Q: The target is an HMA domain-containing protein from Haematospirillum, possibly just one domain of it: MAELTIKISGMTCSGCARTVEKAVMGIPGVTSARVDLSRQEVTLEAQETLQLSTVQKAVEQAGFDIRAD

The starting binder is a nanobody, numbered sequentially along its chain: DVQLVESGGGSVQAGGSLRLSCAASGKPISNFIHGWFRQAPGKEREGVAAGTGSDAITYYADSVKGRFTVSLDNAENTVYLQMNSLKPEDTALYYCAANDNGYFSLTDLSVYDYWGQGTQVTVSS

Computed backbone of the complex, before any changes:
Amino acid sequence: MAELTIKISGMTCSGCARTVEKAVMGIPGVTSARVDLSRQEVTLEAQETLQLSTVQKAVEQAGFDIRAD
Amino acid sequence: DVQLVESGGGSVQAGGSLRLSCAASGKPISNFIHGWFRQAPGKEREGVAAGTGSDAITYYADSVKGRFTVSLDNAENTVYLQMNSLKPEDTALYYCAANDNGYFSLTDLSVYDYWGQGTQVTVSS
Repeated sequence: MAELTIKISGMTCSGCARTVEKAVMGIPGVTSARVDLSRQEVTLEAQETLQLSTVQKAVEQAGFDIRAD
Repeated sequence: DVQLVESGGGSVQAGGSLRLSCAASGKPISNFIHGWFRQAPGKEREGVAAGTGSDAITYYADSVKGRFTVSLDNAENTVYLQMNSLKPEDTALYYCAANDNGYFSLTDLSVYDYWGQGTQVTVSS
């Protein structure tokens, strides 16, 4: 298993965090998710191969954007 | 034609730090998924870290998380691997790899179309 960290725009409250957690847990191969609200990041554990478009779609369908630094 | 060239390897004491560089040519690094792999003597090549060209998504093996960080410099078209709190078991030949097909993987090396030559990291106890 490997750990993936995703930077997310607009995730500023606990309700937002829960929504993002649920969205990423729906991605095939994801086994856990945890949110760091202060960093606006979600960290998930997943199988070792993922497609970027699947991750982007899940986050965007939840109402958020992936943040580039 | 795309080429990747690693540098920054060397010898350090346990607990030390090194920063590896992977200079890309041919295409902007923003177009790639980047991977860092390593191979210790007598072992198979294993995935260490991967990320998007914007560093918005990053991916680390359990053995290095919290210690290694991937970063980018678009102006120099270079990907970095910052390695902190190094341990003797981190001793290996480190490779950078890239693909433009949108897959993240630390175990399926076939998703990466471009590979560097490797740079040696040696951590003494």

Which part of the target is involved?

A: The site spans strand residues E3 to K7, loop residues E48 to Q51 and I66 to D69, and helical L52, V55 and Q56. Every structure and binding outcome here comes from a model rather than a measurement. The starting nanobody has no reliably predicted placement.

Q: What does T52R do in the binder's CDR2?

A: It ranks lower than the start. Neither threonine nor the long, charged arginine gives a dependable pose, so contacts cannot explain the drop.

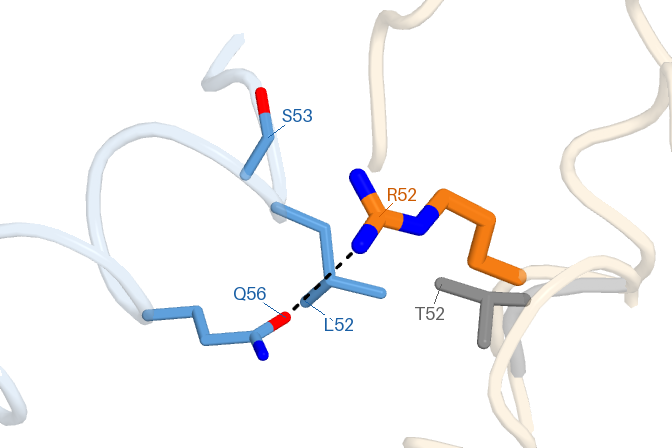
T52R near target L52, S53 and Q56, with the old binder laid onto the new pose; old side chains are gray, new ones orange and target residues blue. Throughout, dashed lines are the polar contacts of just the one model drawn; the description keeps to bonds found in a majority of the models.

Q: And Y59Q, also in CDR2?

A: Computed binding stays about level. Replacing the aromatic ring with an amide leaves the placement unresolved.

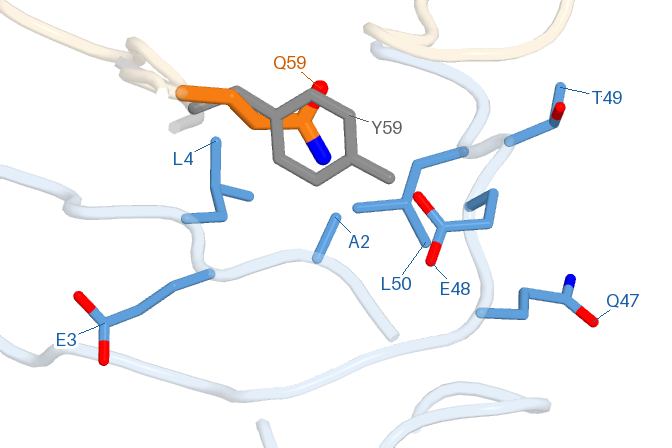
Y59Q beside target A2 to L4 and Q47 to L50.

Q: What about S54T in the same loop?

A: It ranks about the same. The extra methyl group brings no settled pose, and the start remains the working design.

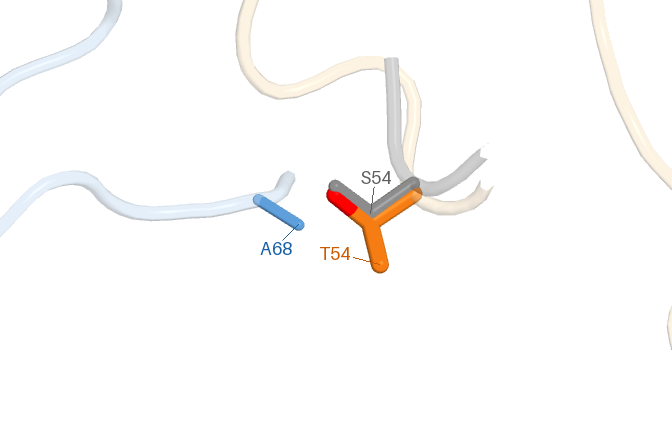
S54T with target A68.

Q: How does T52W fare?

A: It is predicted to strengthen binding greatly and becomes the working design. A credible pose appears, with binder W52 resting against target L52. The broad indole probably covers that hydrophobic side chain in a way threonine and arginine cannot.

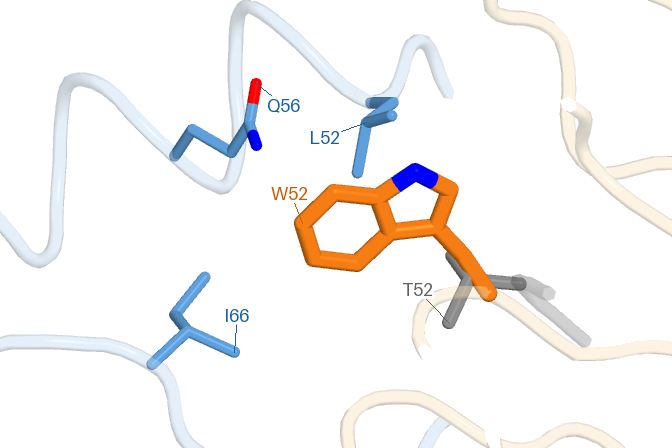
T52W with target L52, Q56 and I66.

Q: What happens with G102K/Y103Q/F104H in CDR3?

A: Computed binding goes down sharply, and the pose becomes uncertain. In the working design, binder G102 and F104 form backbone hydrogen bonds with target L52 and L50, respectively. F104 also lies against target L4 and L52, while Y103 contacts target T49 and hydrogen-bonds to Q51. More polar side chains may suit this partly hydrophobic surface poorly, but no single mutation can be blamed.

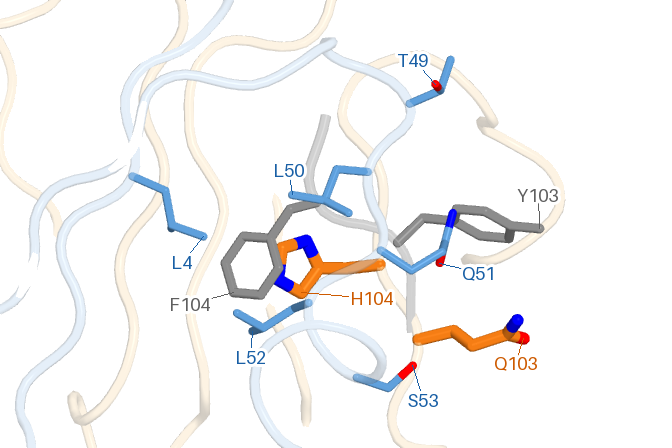
Y103Q and F104H with target L4 and T49 to S53.

Q: And A56Q/S105L, across CDR2 and CDR3?

A: The variant scores far below the working design and has no trustworthy pose. Binder A56 normally pairs its backbone with target K7, and S105 hydrogen-bonds to target T49. Glutamine might crowd the backbone pairing, and leucine lacks serine's hydroxyl; either could matter.

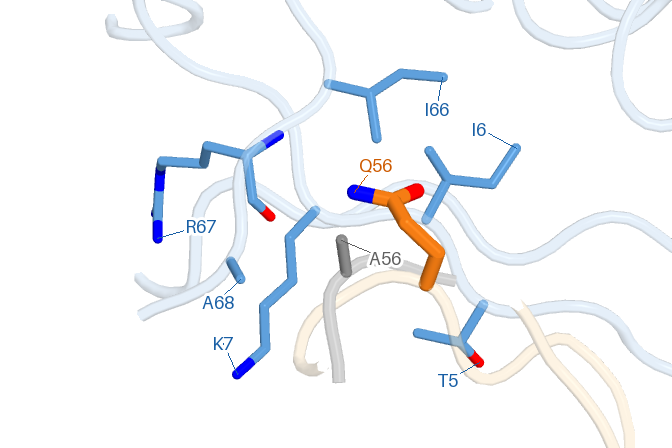
A56Q with target T5 to K7 and I66 to A68, the variant laid onto the earlier design's pose.

Q: What does T107S do in CDR3?

A: Its rank hardly moves, so it is not kept. Threonine only grazes target E48, whereas serine settles against it. Binder Y59 gains a hydrogen bond to the backbone of target Q47, but binder Y103 stops packing against target T49, so the shifts may cancel.

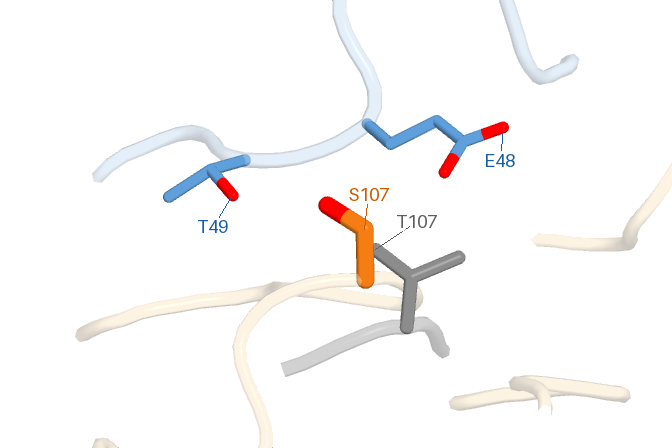
T107S with target E48 and T49.

Q: What about W52F/D55R in CDR2?

A: The pair is predicted to weaken binding. Phenylalanine still reaches target L52. Binder D55, however, lies against target K7 and forms a salt bridge with it, while arginine hardly meets that lysine. Charge reversal is a plausible cause, though the smaller ring may contribute.

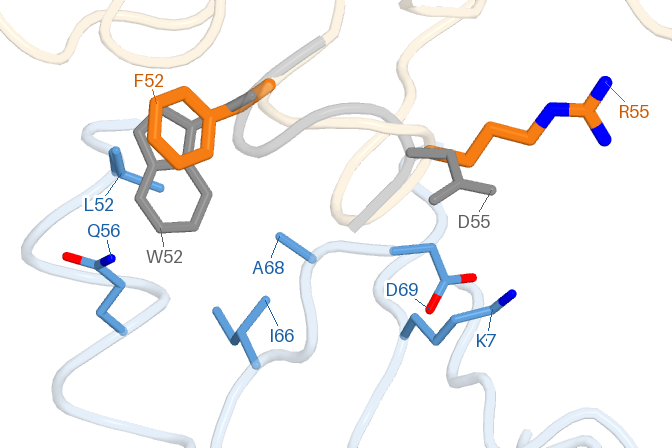
W52F and D55R with target K7, L52, Q56, I66, A68 and D69.

Q: And D55G alone?

A: It ranks lower than the working design. Glycine gives up the salt bridge and nearly all contact with target K7. The aspartate therefore seems worth having despite the like charge of target D69 nearby, although glycine's flexibility could also cost something.

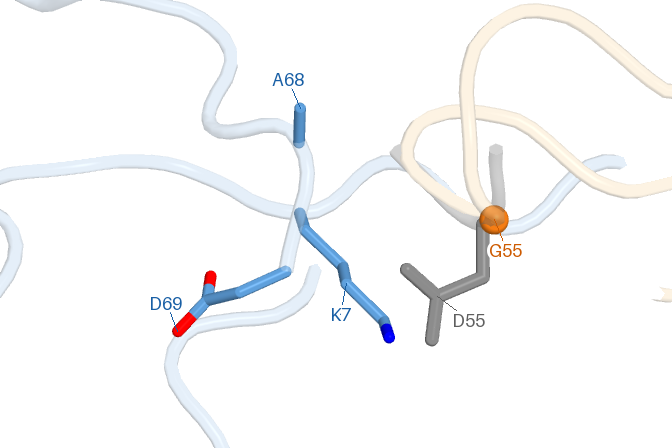
D55G with target K7, A68 and D69.

Q: How does I57S/T58F/S105T fare, in CDR2 and CDR3?

A: Computed binding goes down steeply, with no reliable placement left. Binder I57 normally nestles among target L4, I6 and I66, T58 pairs its backbone with target T5, and S105 hydrogen-bonds to target T49. Serine would fill that hydrophobic patch poorly, but the mutations' effects cannot be separated.

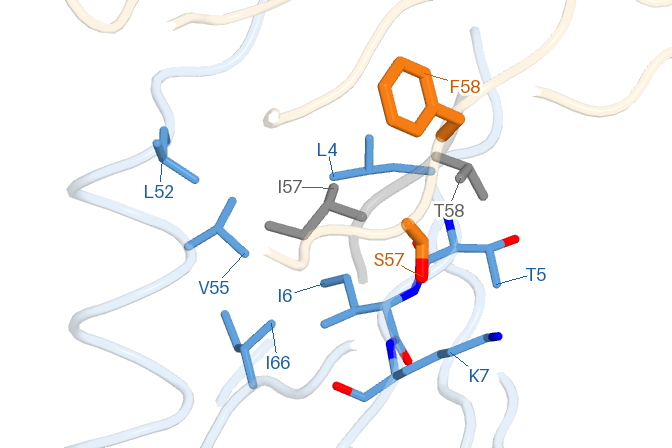
I57S and T58F with target L4 to K7, L52, V55 and I66, the variant laid onto the earlier design's pose.

Q: What does Y59T do in CDR2?

A: This variant scores far above the working design and replaces it. Tyrosine lies across target A2, E3 and L4 and hydrogen-bonds to the backbone of E48. Threonine keeps the L4 contact and bonds to the backbone of E3 instead. Binder N101 gains a backbone hydrogen bond to target Q51, while binder S105 lets go of target T49.

A short, strand-favoring residue may fit the target's strand better. The earlier Y59Q lacked W52 and a settled pose, so it offers little comparison.

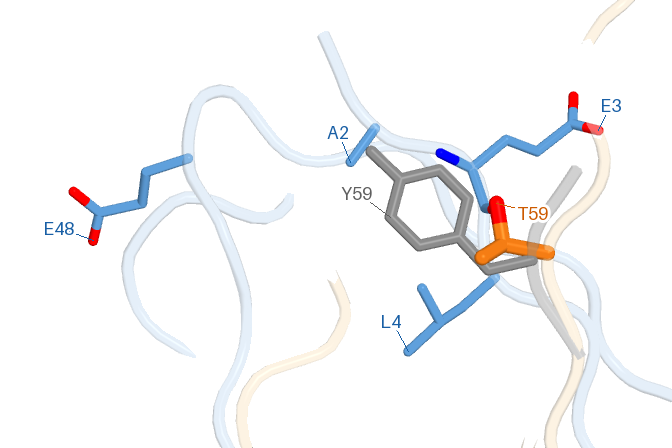
Y59T with target A2, E3, L4 and E48.

Q: And G102L in CDR3?

A: Computed binding is essentially unchanged, and glycine stays. Leucine preserves the backbone hydrogen bond with target L52 and adds packing there, but binder I33 in CDR1 loses its own contact with that residue. One hydrophobic contact apparently substitutes for another.

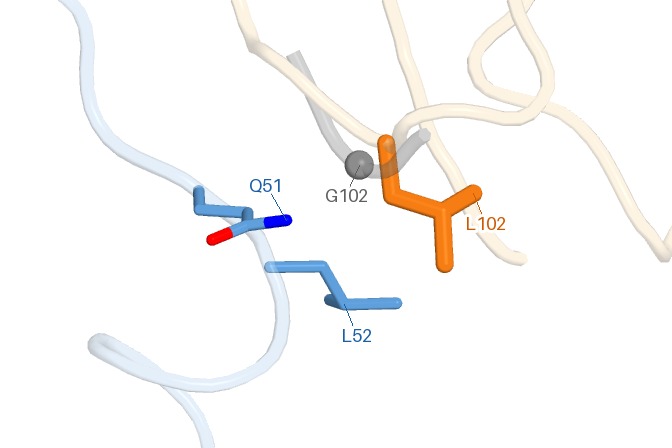
G102L with target Q51 and L52.

Q: What about I57F in CDR2?

A: It is predicted to weaken binding greatly. Phenylalanine keeps isoleucine's contacts with target L4, I6 and I66 and also reaches L52 and V55, while binder S105 regains its hydrogen bond to target T49. These gains do not explain the drop; the rigid ring may simply be too bulky.

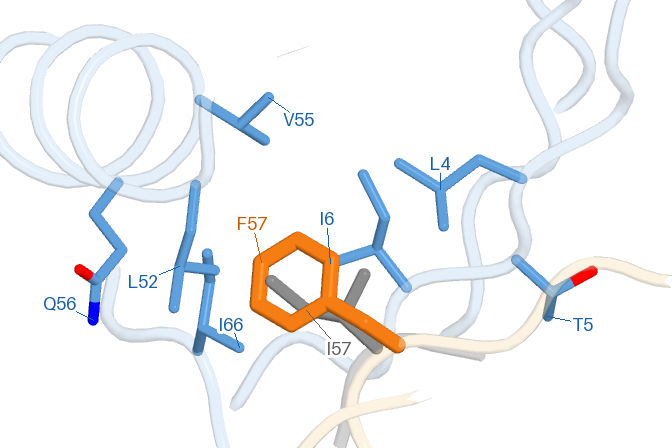
I57F with target L4 to I6, L52, V55, Q56 and I66.

Q: What happens with N101K/Y103L in CDR3?

A: The pair ranks higher and is carried forward. Binder L103 covers target T49 and Q51 as tyrosine does, so an aromatic ring seems unnecessary. K101 only brushes target Q51, losing the backbone hydrogen bond, while binder S105 recovers its packing and hydrogen bond with target T49. The loop may sit better, but neither mutation can be credited alone.

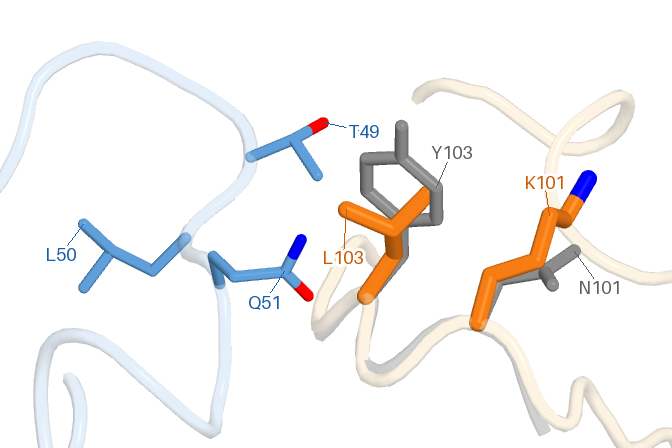
N101K and Y103L with target T49, L50 and Q51.

Q: And S105T/T107S/Y112W in that loop?

A: Computed binding goes up, making this the working design. Binder residue 105 shifts its packing and hydrogen bond from target T49 to E48. Residue 107, previously without a lasting contact, also bonds to E48, while binder F104 loses its backbone bond with target L50. Neither tyrosine nor tryptophan at 112 consistently touches the target.

Two hydroxyls suit a carboxylate and may explain the gain. Still, T107S alone was neutral in an earlier design, and the credit belongs to the combination.

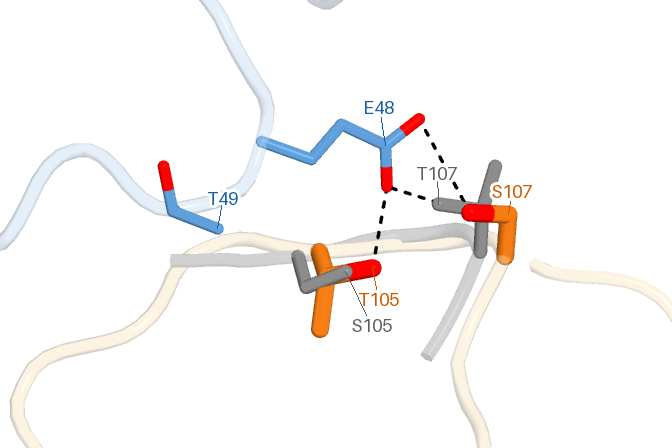
S105T and T107S with target E48 and T49.

Q: What does L106Y do, between those hydroxyls?

A: It scores below the working design. Leucine just skims target E48, and tyrosine makes no lasting contact. Binder T105 and S107 both lose E48, although T105 now leans on target T49 and binder F104 regains its bond with target L50. The ring may reshape the loop at the expense of the E48 bonds.

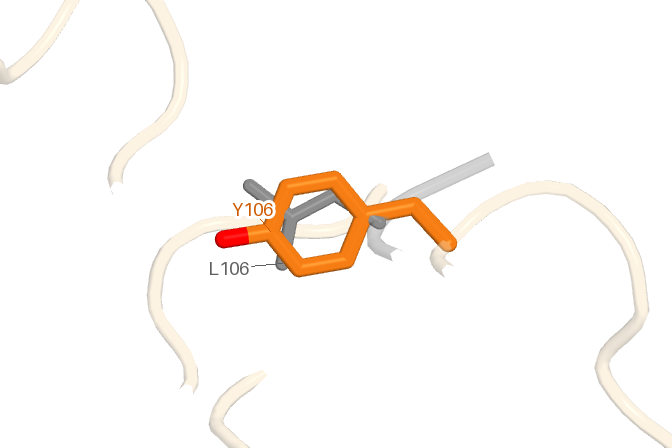
L106Y, with no target residue near enough to draw.

Q: What about P28S in CDR1?

A: It ranks about level and is not adopted. Neither proline nor serine holds a contact with the target, which fits the lack of effect.

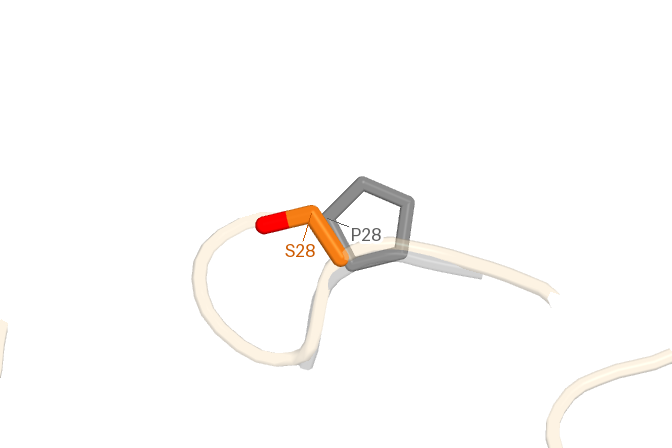
P28S, with no target residue in drawing range.

Q: Which design is best overall?

A: The one carrying T52W/Y59T/N101K/Y103L/S105T/T107S/Y112W, which ranks far higher than the start and has a confidently predicted interface: DVQLVESGGGSVQAGGSLRLSCAASGKPISNFIHGWFRQAPGKEREGVAAGWGSDAITTYADSVKGRFTVSLDNAENTVYLQMNSLKPEDTALYYCAANDKGLFTLSDLSVWDYWGQGTQVTVSS

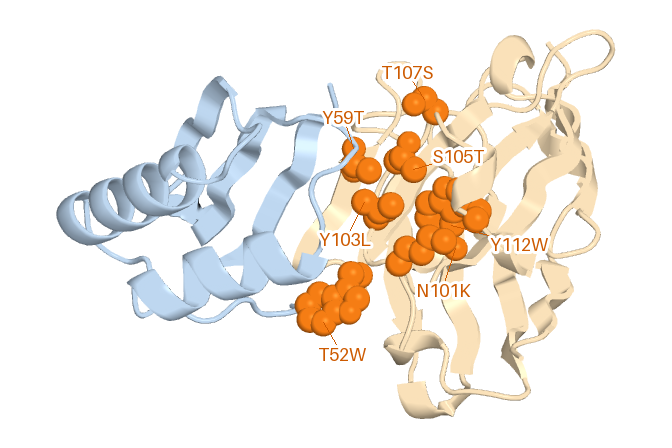
The final complex, with the target pale blue, the binder pale orange and side chains that differ from the start as orange spheres.

Q: What does this target want from a binder?

A: The predictions favor a CDR2 that runs along the target's strand, with binder A56 and T58 pairing their backbones with target K7 and T5, and a short threonine at 59 bonding to the backbone of target E3. They favor hydrophobic cover too: tryptophan at binder 52, with I33 and F104, around target L52, and isoleucine at binder 57 against target L4, I6 and I66. Complementary charges flank this, with binder D55 meeting target K7 and framework K65 meeting target E3.

In CDR3, the favored arrangement has the backbones of binder 101 and 102 bonding to target Q51 and L52, leucine at 103 over target T49 and Q51, and small hydroxyl side chains at 105 and 107 engaging target E48.

The predictions argue against arginine at binder 52, losing the acid at 55, phenylalanine at 57 and tyrosine at 106. Polar replacements for the hydrophobic contacts also look risky, though they appear only in combinations. Above all, they favor side chains that fit, since touching more of the target does not by itself raise computed binding.